The surface this nanobody was modeled to cover is a patchwork of helices and loops, where aromatic and aliphatic side chains mix with a few polar and charged ones. It belongs to a Chloracidobacterium protein containing a GPI inositol-deacylase PGAP1-like alpha/beta domain.

Target sequence: MPSPIVIIAGHFLEWRAYAPLAQRLRAAPFRRRVWIAPIEPYHWWQSSGANFRPVIDVMAACIERVADETGETVTVIGHSAGGRLARKFLGEDDYCGRRYAGHRFVNTLACLGTPHHSWAAASSVSTRWANEHYPGAFFAPKIRYVSVTSRYIKGDRQGTLAERAAYAMYESLLAAPGDVWGDGIVPEPCMTLDGAEVIQLEGVYHLPVPLTTWYDAPQILPQWAANI

Starting nanobody: EVQLVESGGGLVKPGGSLRLSCAASGFTIRDASSAWFRQAPGKEREFVSAISSYGSTGYVDSVKGRFTISRDNAKNSLYLQMNSLRAEDTAVYYCAAAAFDERRPLLKMYWGQGTLVTVSS

Co-folded model of the target and the binder:
Amino acid sequence: MPSPIVIIAGHFLEWRAYAPLAQRLRAAPFRRRVWIAPIEPYHWWQSSGANFRPVIDVMAACIERVADETGETVTVIGHSAGGRLARKFLGEDDYCGRRYAGHRFVNTLACLGTPHHSWAAASSVSTRWANEHYPGAFFAPKIRYVSVTSRYIKGDRQGTLAERAAYAMYESLLAAPGDVWGDGIVPEPCMTLDGAEVIQLEGVYHLPVPLTTWYDAPQILPQWAANI
Amino acid sequence: EVQLVESGGGLVKPGGSLRLSCAASGFTIRDASSAWFRQAPGKEREFVSAISSYGSTGYVDSVKGRFTISRDNAKNSLYLQMNSLRAEDTAVYYCAAAAFDERRPLLKMYWGQGTLVTVSS
Repeated sequence: MPSPIVIIAGHFLEWRAYAPLAQRLRAAPFRRRVWIAPIEPYHWWQSSGANFRPVIDVMAACIERVADETGETVTVIGHSAGGRLARKFLGEDDYCGRRYAGHRFVNTLACLGTPHHSWAAASSVSTRWANEHYPGAFFAPKIRYVSVTSRYIKGDRQGTLAERAAYAMYESLLAAPGDVWGDGIVPEPCMTLDGAEVIQLEGVYHLPVPLTTWYDAPQILPQWAANI
Repeated sequence: EVQLVESGGGLVKPGGSLRLSCAASGFTIRDASSAWFRQAPGKEREFVSAISSYGSTGYVDSVKGRFTISRDNAKNSLYLQMNSLRAEDTAVYYCAAAAFDERRPLLKMYWGQGTLVTVSS
């Protein structure tokens, strides 16, 4: 029987936004046991620069409870910043006054569009900490790391409105020209994690918003969820 | 263009009340996660209260039971009702939102300029 799944929300998204993904994972053909860590927007608002404990403590409590109740290690699906924060949870170093040692409870970390790298000054503190303390797939092979990425749109400074917006977002994260492929928010180079398996999708947007294709789409979900 | 404009600050005696307002433009407050922060002199900006797009609310422990966050979708505005005010509530109060730009599905953080609340005898 596949391990239980815990879903971790991305920056400023709350757990209810992930209900459609959870429902589809619970349904045939996947038939997974699925929990969503109850992260609320105010946990993100309470977090700052280097200190994301308000969010990580919620995911830790959820993962630990699911592991205890099932007697099994869990598969973590981390969306966006949630995937990077999950990497901090896995490790044993003191993070803002707490040692999580989450690697004891997790067998797989699947990251959906996670910016594992960022060269933007404002976001680099949190990203740098994670990469300095737990570079790459730090707990492999004990923990299987999967980076799920998408080529949704190529940034183009002289393109359509959407292409120019993507260019600006990619440029800000890369601190370099944004004429690269990405998921509309995160450029492809930022989603790499050394030692992780890569599942590269096409046409999947970063956020679960109307009029876009997201990771929960019926034609998309089998491409990545069957392997975790 | 997205803007957040706070108002309603002022001088009030301990035990008094104030109602802060935050007028939003360039996005729909109903679809946003919105928050109030405050910054006392010499201190870092701290979280006060938030309301999600789904209507769920959160408060820092020191204001719980005294402050109420709300919004008025028709006026596209966020409010903070502040009761039983104490000297330690003295701060500049900031409105914040995480919202989608109307022209593209991009979630961004926005901040107002702040409104001063002084609680003094």

All structures and binding outcomes here were computed, and none was measured. Each mutant was ranked against the working design, the best sequence up to that point. Residues are numbered sequentially along each chain, not by an antibody scheme.

The first mutant modeled was M109Y, in CDR3, and it appeared to leave binding about the same. The starting nanobody had no reliable placement on the target, so methionine's contacts were unknown. Tyrosine hydrogen-bonded to the target's His11 and lay against His11, Phe12 and Trp45, but these contacts brought no clear advantage, and methionine stayed.

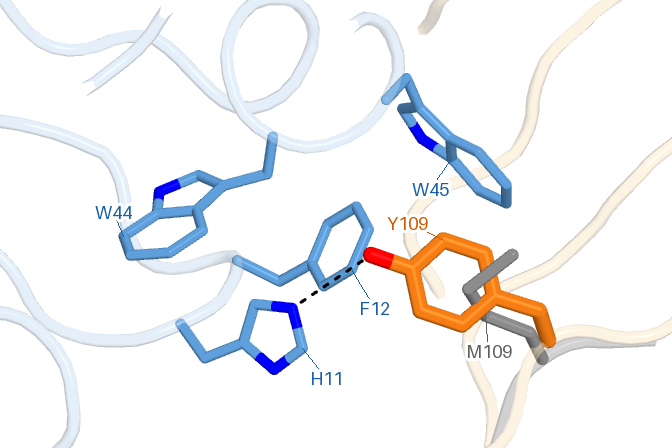
M109Y near target His11, Phe12, Trp44 and Trp45 (blue), with the old side chain gray, the new one orange and the old binder overlaid on the new pose. Here and below, any dashes link polar atoms that lie close in one sampled model; the description keeps to bonds found in a majority of the models.

Y54P, in CDR2, was expected to weaken the complex. Proline restricts a loop's backbone, which may have mattered, but neither version could be placed with confidence, so no contacts explained the result.

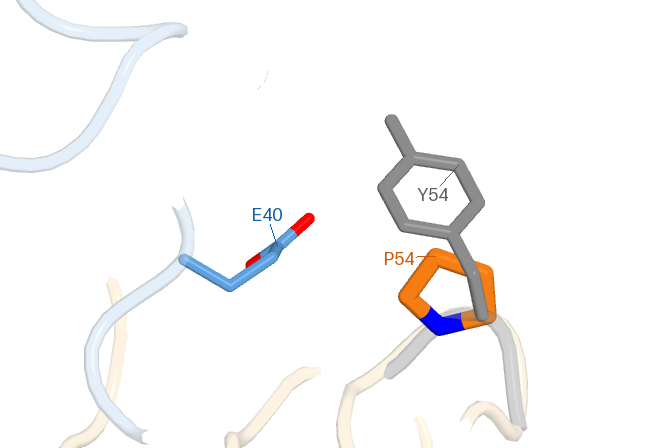
Y54P near target Glu40, with the old binder overlaid on the new pose.

With P105Y in CDR3, predicted binding was about level with the working design. The tyrosine rested against the target's Tyr205 and Thr212 and made a backbone hydrogen bond to Tyr205. There were no dependable proline contacts for comparison, and the change was not kept.

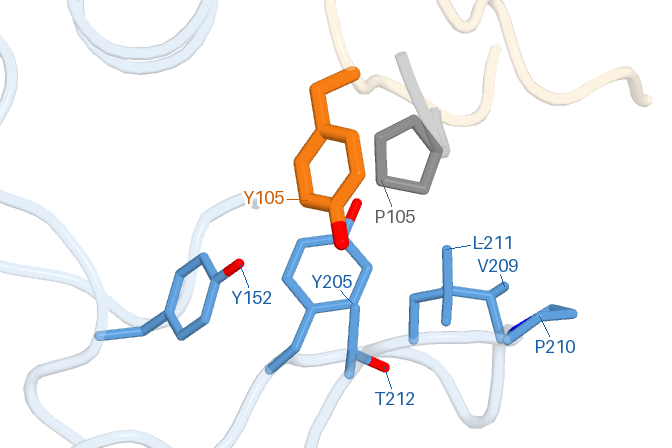
P105Y among target residues including Tyr152, Tyr205 and Thr212.

The computed verdict on G58M, in CDR2, was detrimental. A long side chain may have been hard to fit where glycine had none, though with both poses uncertain this remained a guess.

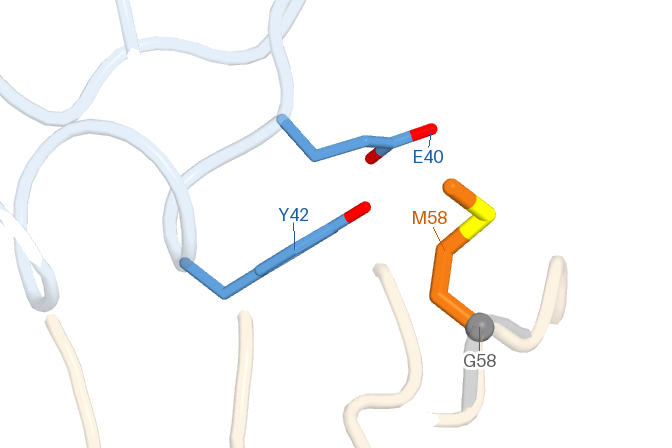
G58M near target Glu40 and Tyr42, with the old binder overlaid on the new pose.

When P105L was modeled, it appeared to enhance binding, and it became the working design. The previously uncertain pose was now defined, with leucine against the target's Tyr152 and Tyr205 and a backbone hydrogen bond to Tyr205. Tyrosine had made that bond too, so the advantage probably came from how leucine fitted against the aromatic rings.

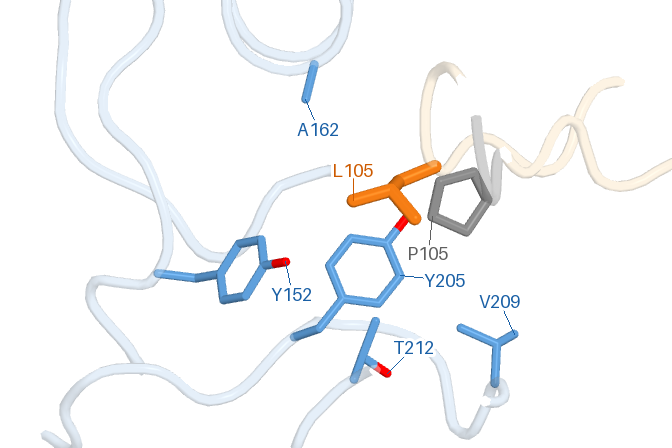
P105L among target residues including Tyr152, Ala162 and Tyr205.

A50R, in CDR2, was expected to weaken the complex severely. Alanine's methyl group had nestled against the target's Tyr42 and Trp45, and with arginine the nanobody no longer had a credible pose. A long, charged side chain probably could not fit that snug aromatic site.

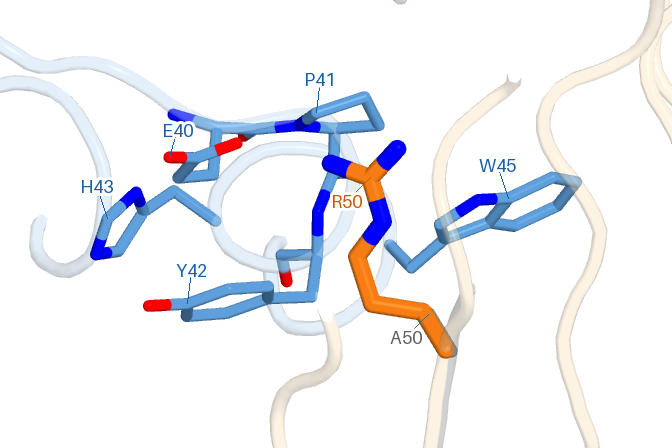
A50R overlaid on the earlier design's pose, near target residues including Pro41, Tyr42 and Trp45.

With A98V in CDR3, predicted binding was stronger, and the change was carried forward. Valine touched the same target residues as alanine, Phe12 and Trp45. Its extra methyl groups presumably filled the space beside those rings more completely, improving the fit without adding partners.

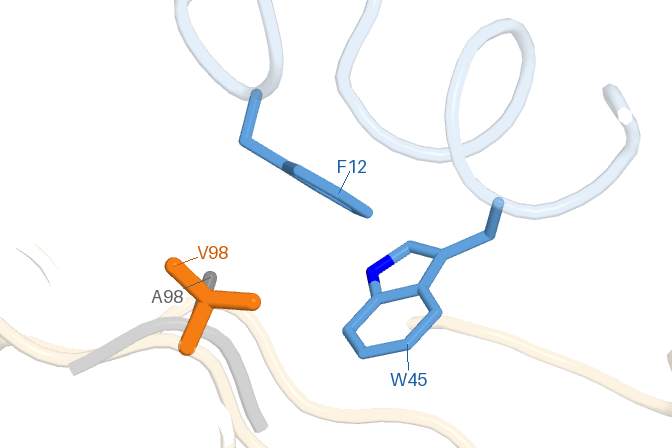
A98V beside target Phe12 and Trp45.

The CDR3 double mutant A97I/L105Y was computed to be strongly detrimental. The binder's Ala97 had only grazed the target's Trp45, while its Leu105 had met Tyr152 and Tyr205; the mutant could not be placed reliably. Tyrosine had already done less well than leucine at 105, and isoleucine may have added crowding, but their shares could not be separated.

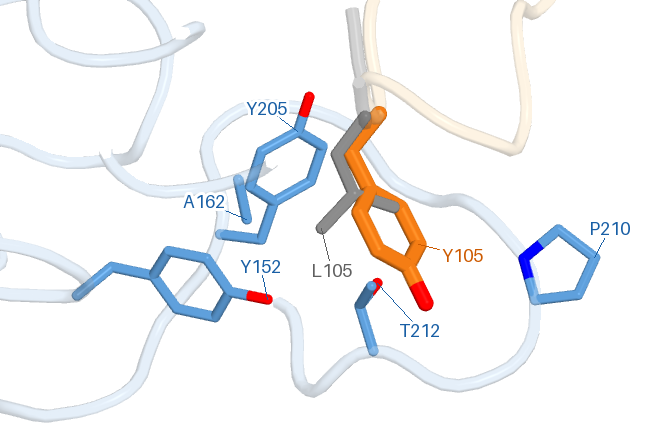
L105Y among target residues including Tyr152, Tyr205 and Thr212.

Modeled next was S33G, in CDR1, which appeared to impair binding greatly. Serine had hydrogen-bonded to the target's Trp45, and glycine left the pose uncertain. Losing the hydroxyl, loosening the backbone, or both could have been responsible.

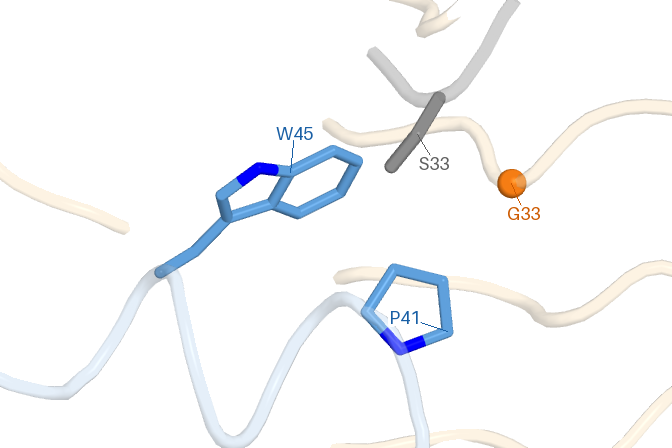
S33G beside target Pro41 and Trp45.

L105V was expected to weaken the complex. Valine kept the packing and backbone hydrogen bond with the target's Tyr205 but no longer reached Tyr152. The binder's Arg103 and Arg104 also lost touch with target Leu161 and Ala165, respectively, suggesting that the shorter side chain altered how the loop sat.

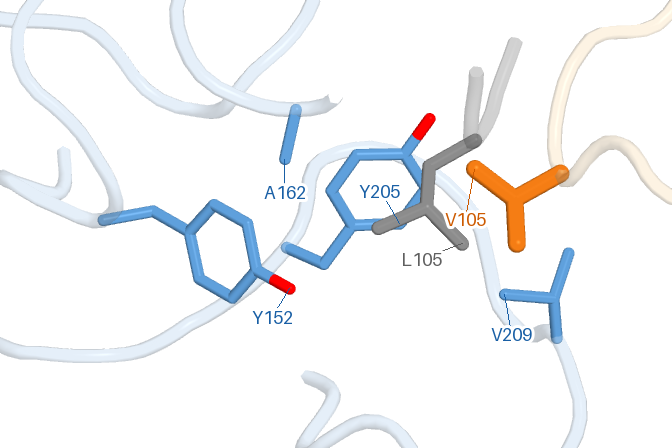
L105V near target Tyr152, Ala162, Tyr205 and Val209.

With M109F in place, modeled binding was stronger, and this mutant became the working design. Methionine had lain against the target's Phe12 and Trp45; phenylalanine kept both and added His11, plausibly because a flat ring suited this aromatic cluster. The similar tyrosine had made little difference earlier, but in a different background, so its hydroxyl could not be blamed.

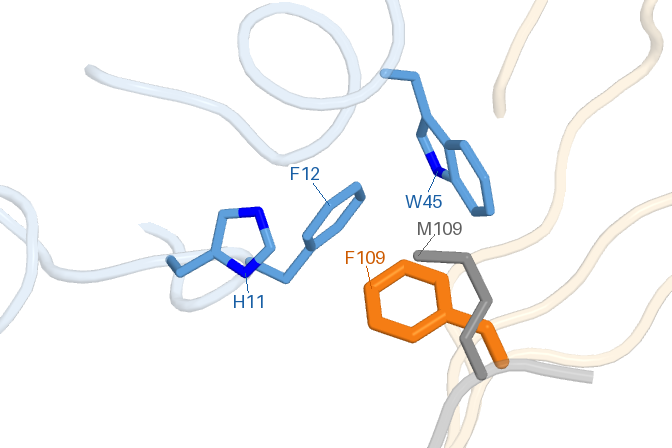
M109F beside target His11, Phe12 and Trp45.

For A50V, the computed verdict was strongly detrimental. Alanine had touched the target's Tyr42 and Trp45, whereas valine touched Pro41 and Tyr42. The binder's Ser33 lost its hydrogen bond to Trp45, and both it and binder Ser52 came away from Pro41. New contacts from binder Phe100 to target Tyr205 and binder Leu107 to target Leu207 did not compensate. Even modest extra bulk here seemed to shift the interface.

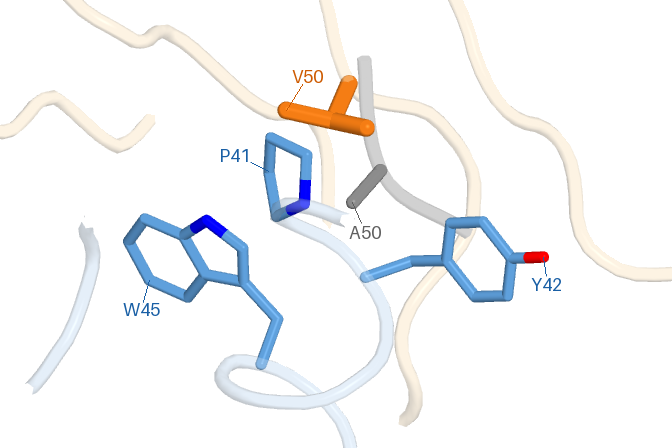
A50V beside target Pro41, Tyr42 and Trp45.

The pair S52D/K108A, in CDR2 and CDR3, appeared in the model to enhance binding, and both changes were kept. Serine had touched the target's Pro41; aspartate retained that contact, leaned on Tyr42 and hydrogen-bonded to its backbone, despite the like charge of target Glu40 nearby. Neither lysine nor alanine at 108 engaged the target consistently.

Elsewhere, binder Ser56 gained contact with target Tyr42, and binder Leu107 with target Phe12 and Leu13, while binder Arg104 and Leu106 left target Ala165 and Met169, respectively. The new hydrogen bond offered a tempting explanation, but neither change was tested alone.

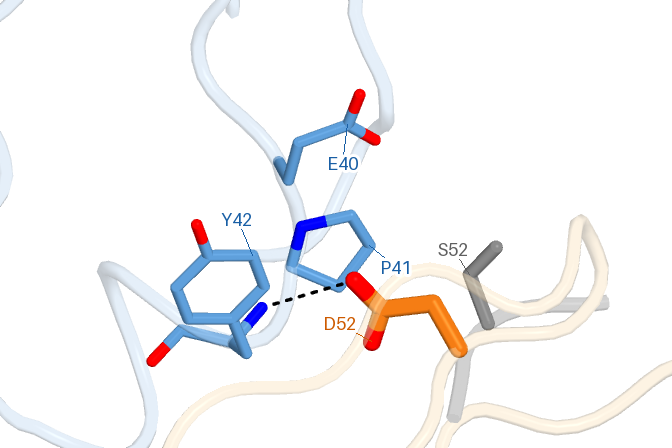
S52D beside target Glu40, Pro41 and Tyr42.

V98L was expected to weaken the complex sharply. Valine had fitted against the target's Phe12 and Trp45, but leucine yielded no trustworthy pose. The space that accepted a step up from alanine apparently had no room for another.

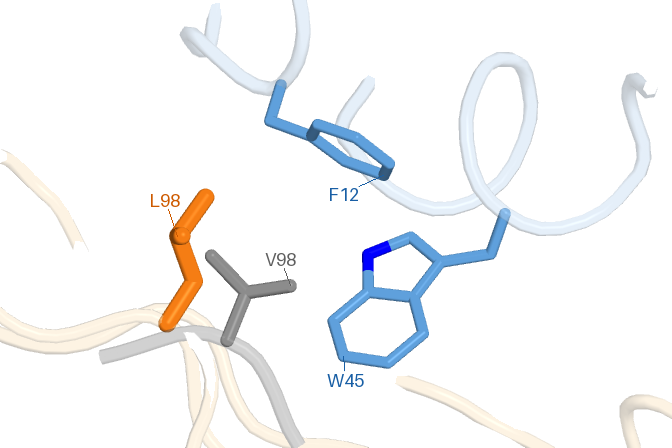
V98L beside target Phe12 and Trp45.

With Y54F in place, predicted binding was essentially unchanged, and tyrosine stayed. Either ring lay against the target's Glu14 and Arg16, suggesting that the hydroxyl contributed little.

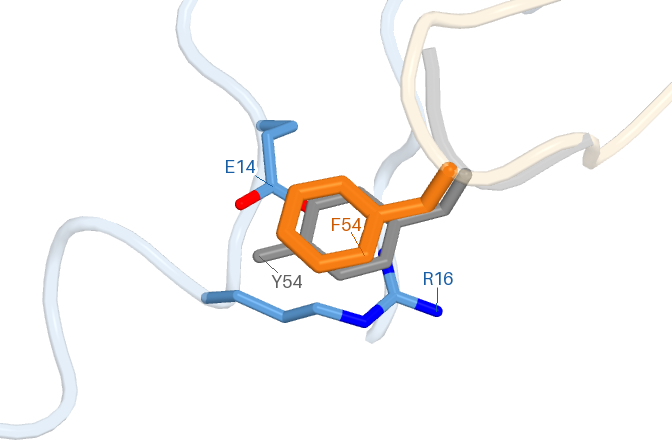
Y54F beside target Glu14 and Arg16.

Y54D/V98Y was computed to be highly detrimental. Aspartate traded the ring's packing against target Glu14 and Arg16 for a salt bridge to Arg16, and sat near the target's similarly negative Glu40. Tyrosine at 98 still touched target Phe12 and Trp45. Binder Phe109 regained a contact with Trp45 that had lapsed, but binder Ser56 and Leu107 lost theirs with target Tyr42 and Phe12, respectively. Crowding at 98 would agree with the leucine result, although either change could have done the damage.

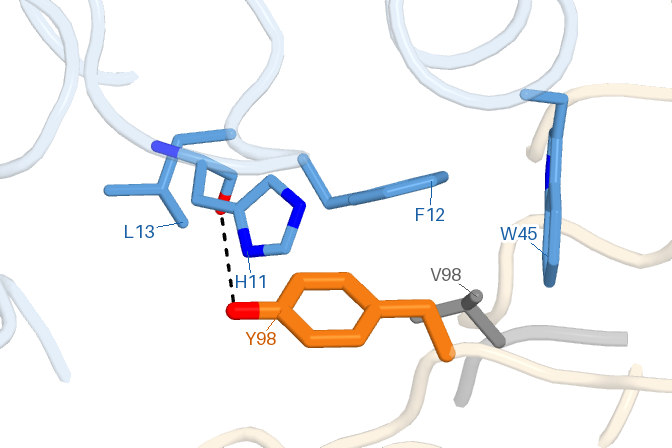
V98Y near target His11, Phe12, Leu13 and Trp45.

When Y54S/L105R was modeled, it appeared to impair binding severely. The binder's Tyr54 had rested on target Glu14 and Arg16, and its Leu105 had packed and hydrogen-bonded with target Tyr205; the mutant had no dependable placement. Removing a ring and putting a charge at a hydrophobic contact were both plausible causes.

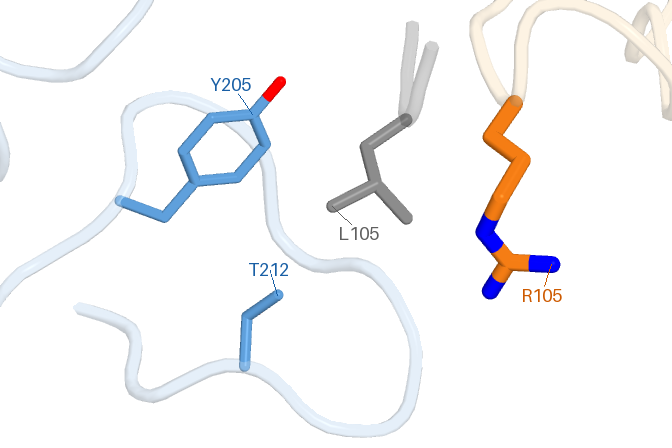
L105R near target Tyr205 and Thr212, with the mutant overlaid on the earlier design's pose.

The best design of the series carried S52D/A98V/P105L/K108A/M109F. It was predicted to bind far better than the starting nanobody, with a confidently modeled interface.

Final sequence: EVQLVESGGGLVKPGGSLRLSCAASGFTIRDASSAWFRQAPGKEREFVSAIDSYGSTGYVDSVKGRFTISRDNAKNSLYLQMNSLRAEDTAVYYCAAVAFDERRLLLAFYWGQGTLVTVSS

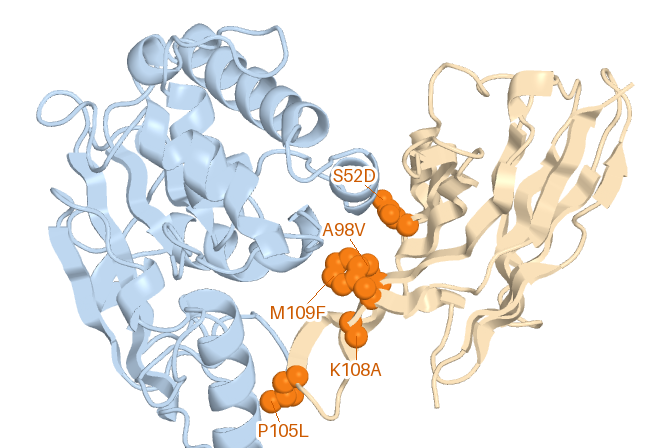
The whole final complex, with the target pale blue, the binder pale orange and the side chains that differ from the start as orange spheres.

Above all, the predictions favored a close fit around the target's Trp45. The binder surrounded it with Ala35, Ala50, Ala96, Val98 and the framework's Phe37 and Phe47, while its Ser33 supplied a hydrogen bond. Size appeared decisive here, with alanine the best residue tried at 50 and valine at 98.

On the target's loops, the predictions favored hydrophobic CDR3 side chains: phenylalanine at 109 against His11 and Phe12, and leucine at 105 against Tyr205. Binder Phe100, Leu106 and Leu107 added packing but were never varied. In CDR2, an aromatic ring at 54 suited target Glu14 and Arg16, and aspartate at 52 was favored in company with alanine at 108. The changes to avoid, by these predictions, were extra bulk at binder position 50, anything larger than valine at 98, glycine at 33, proline at 54, methionine at 58 and a shorter side chain than leucine at 105.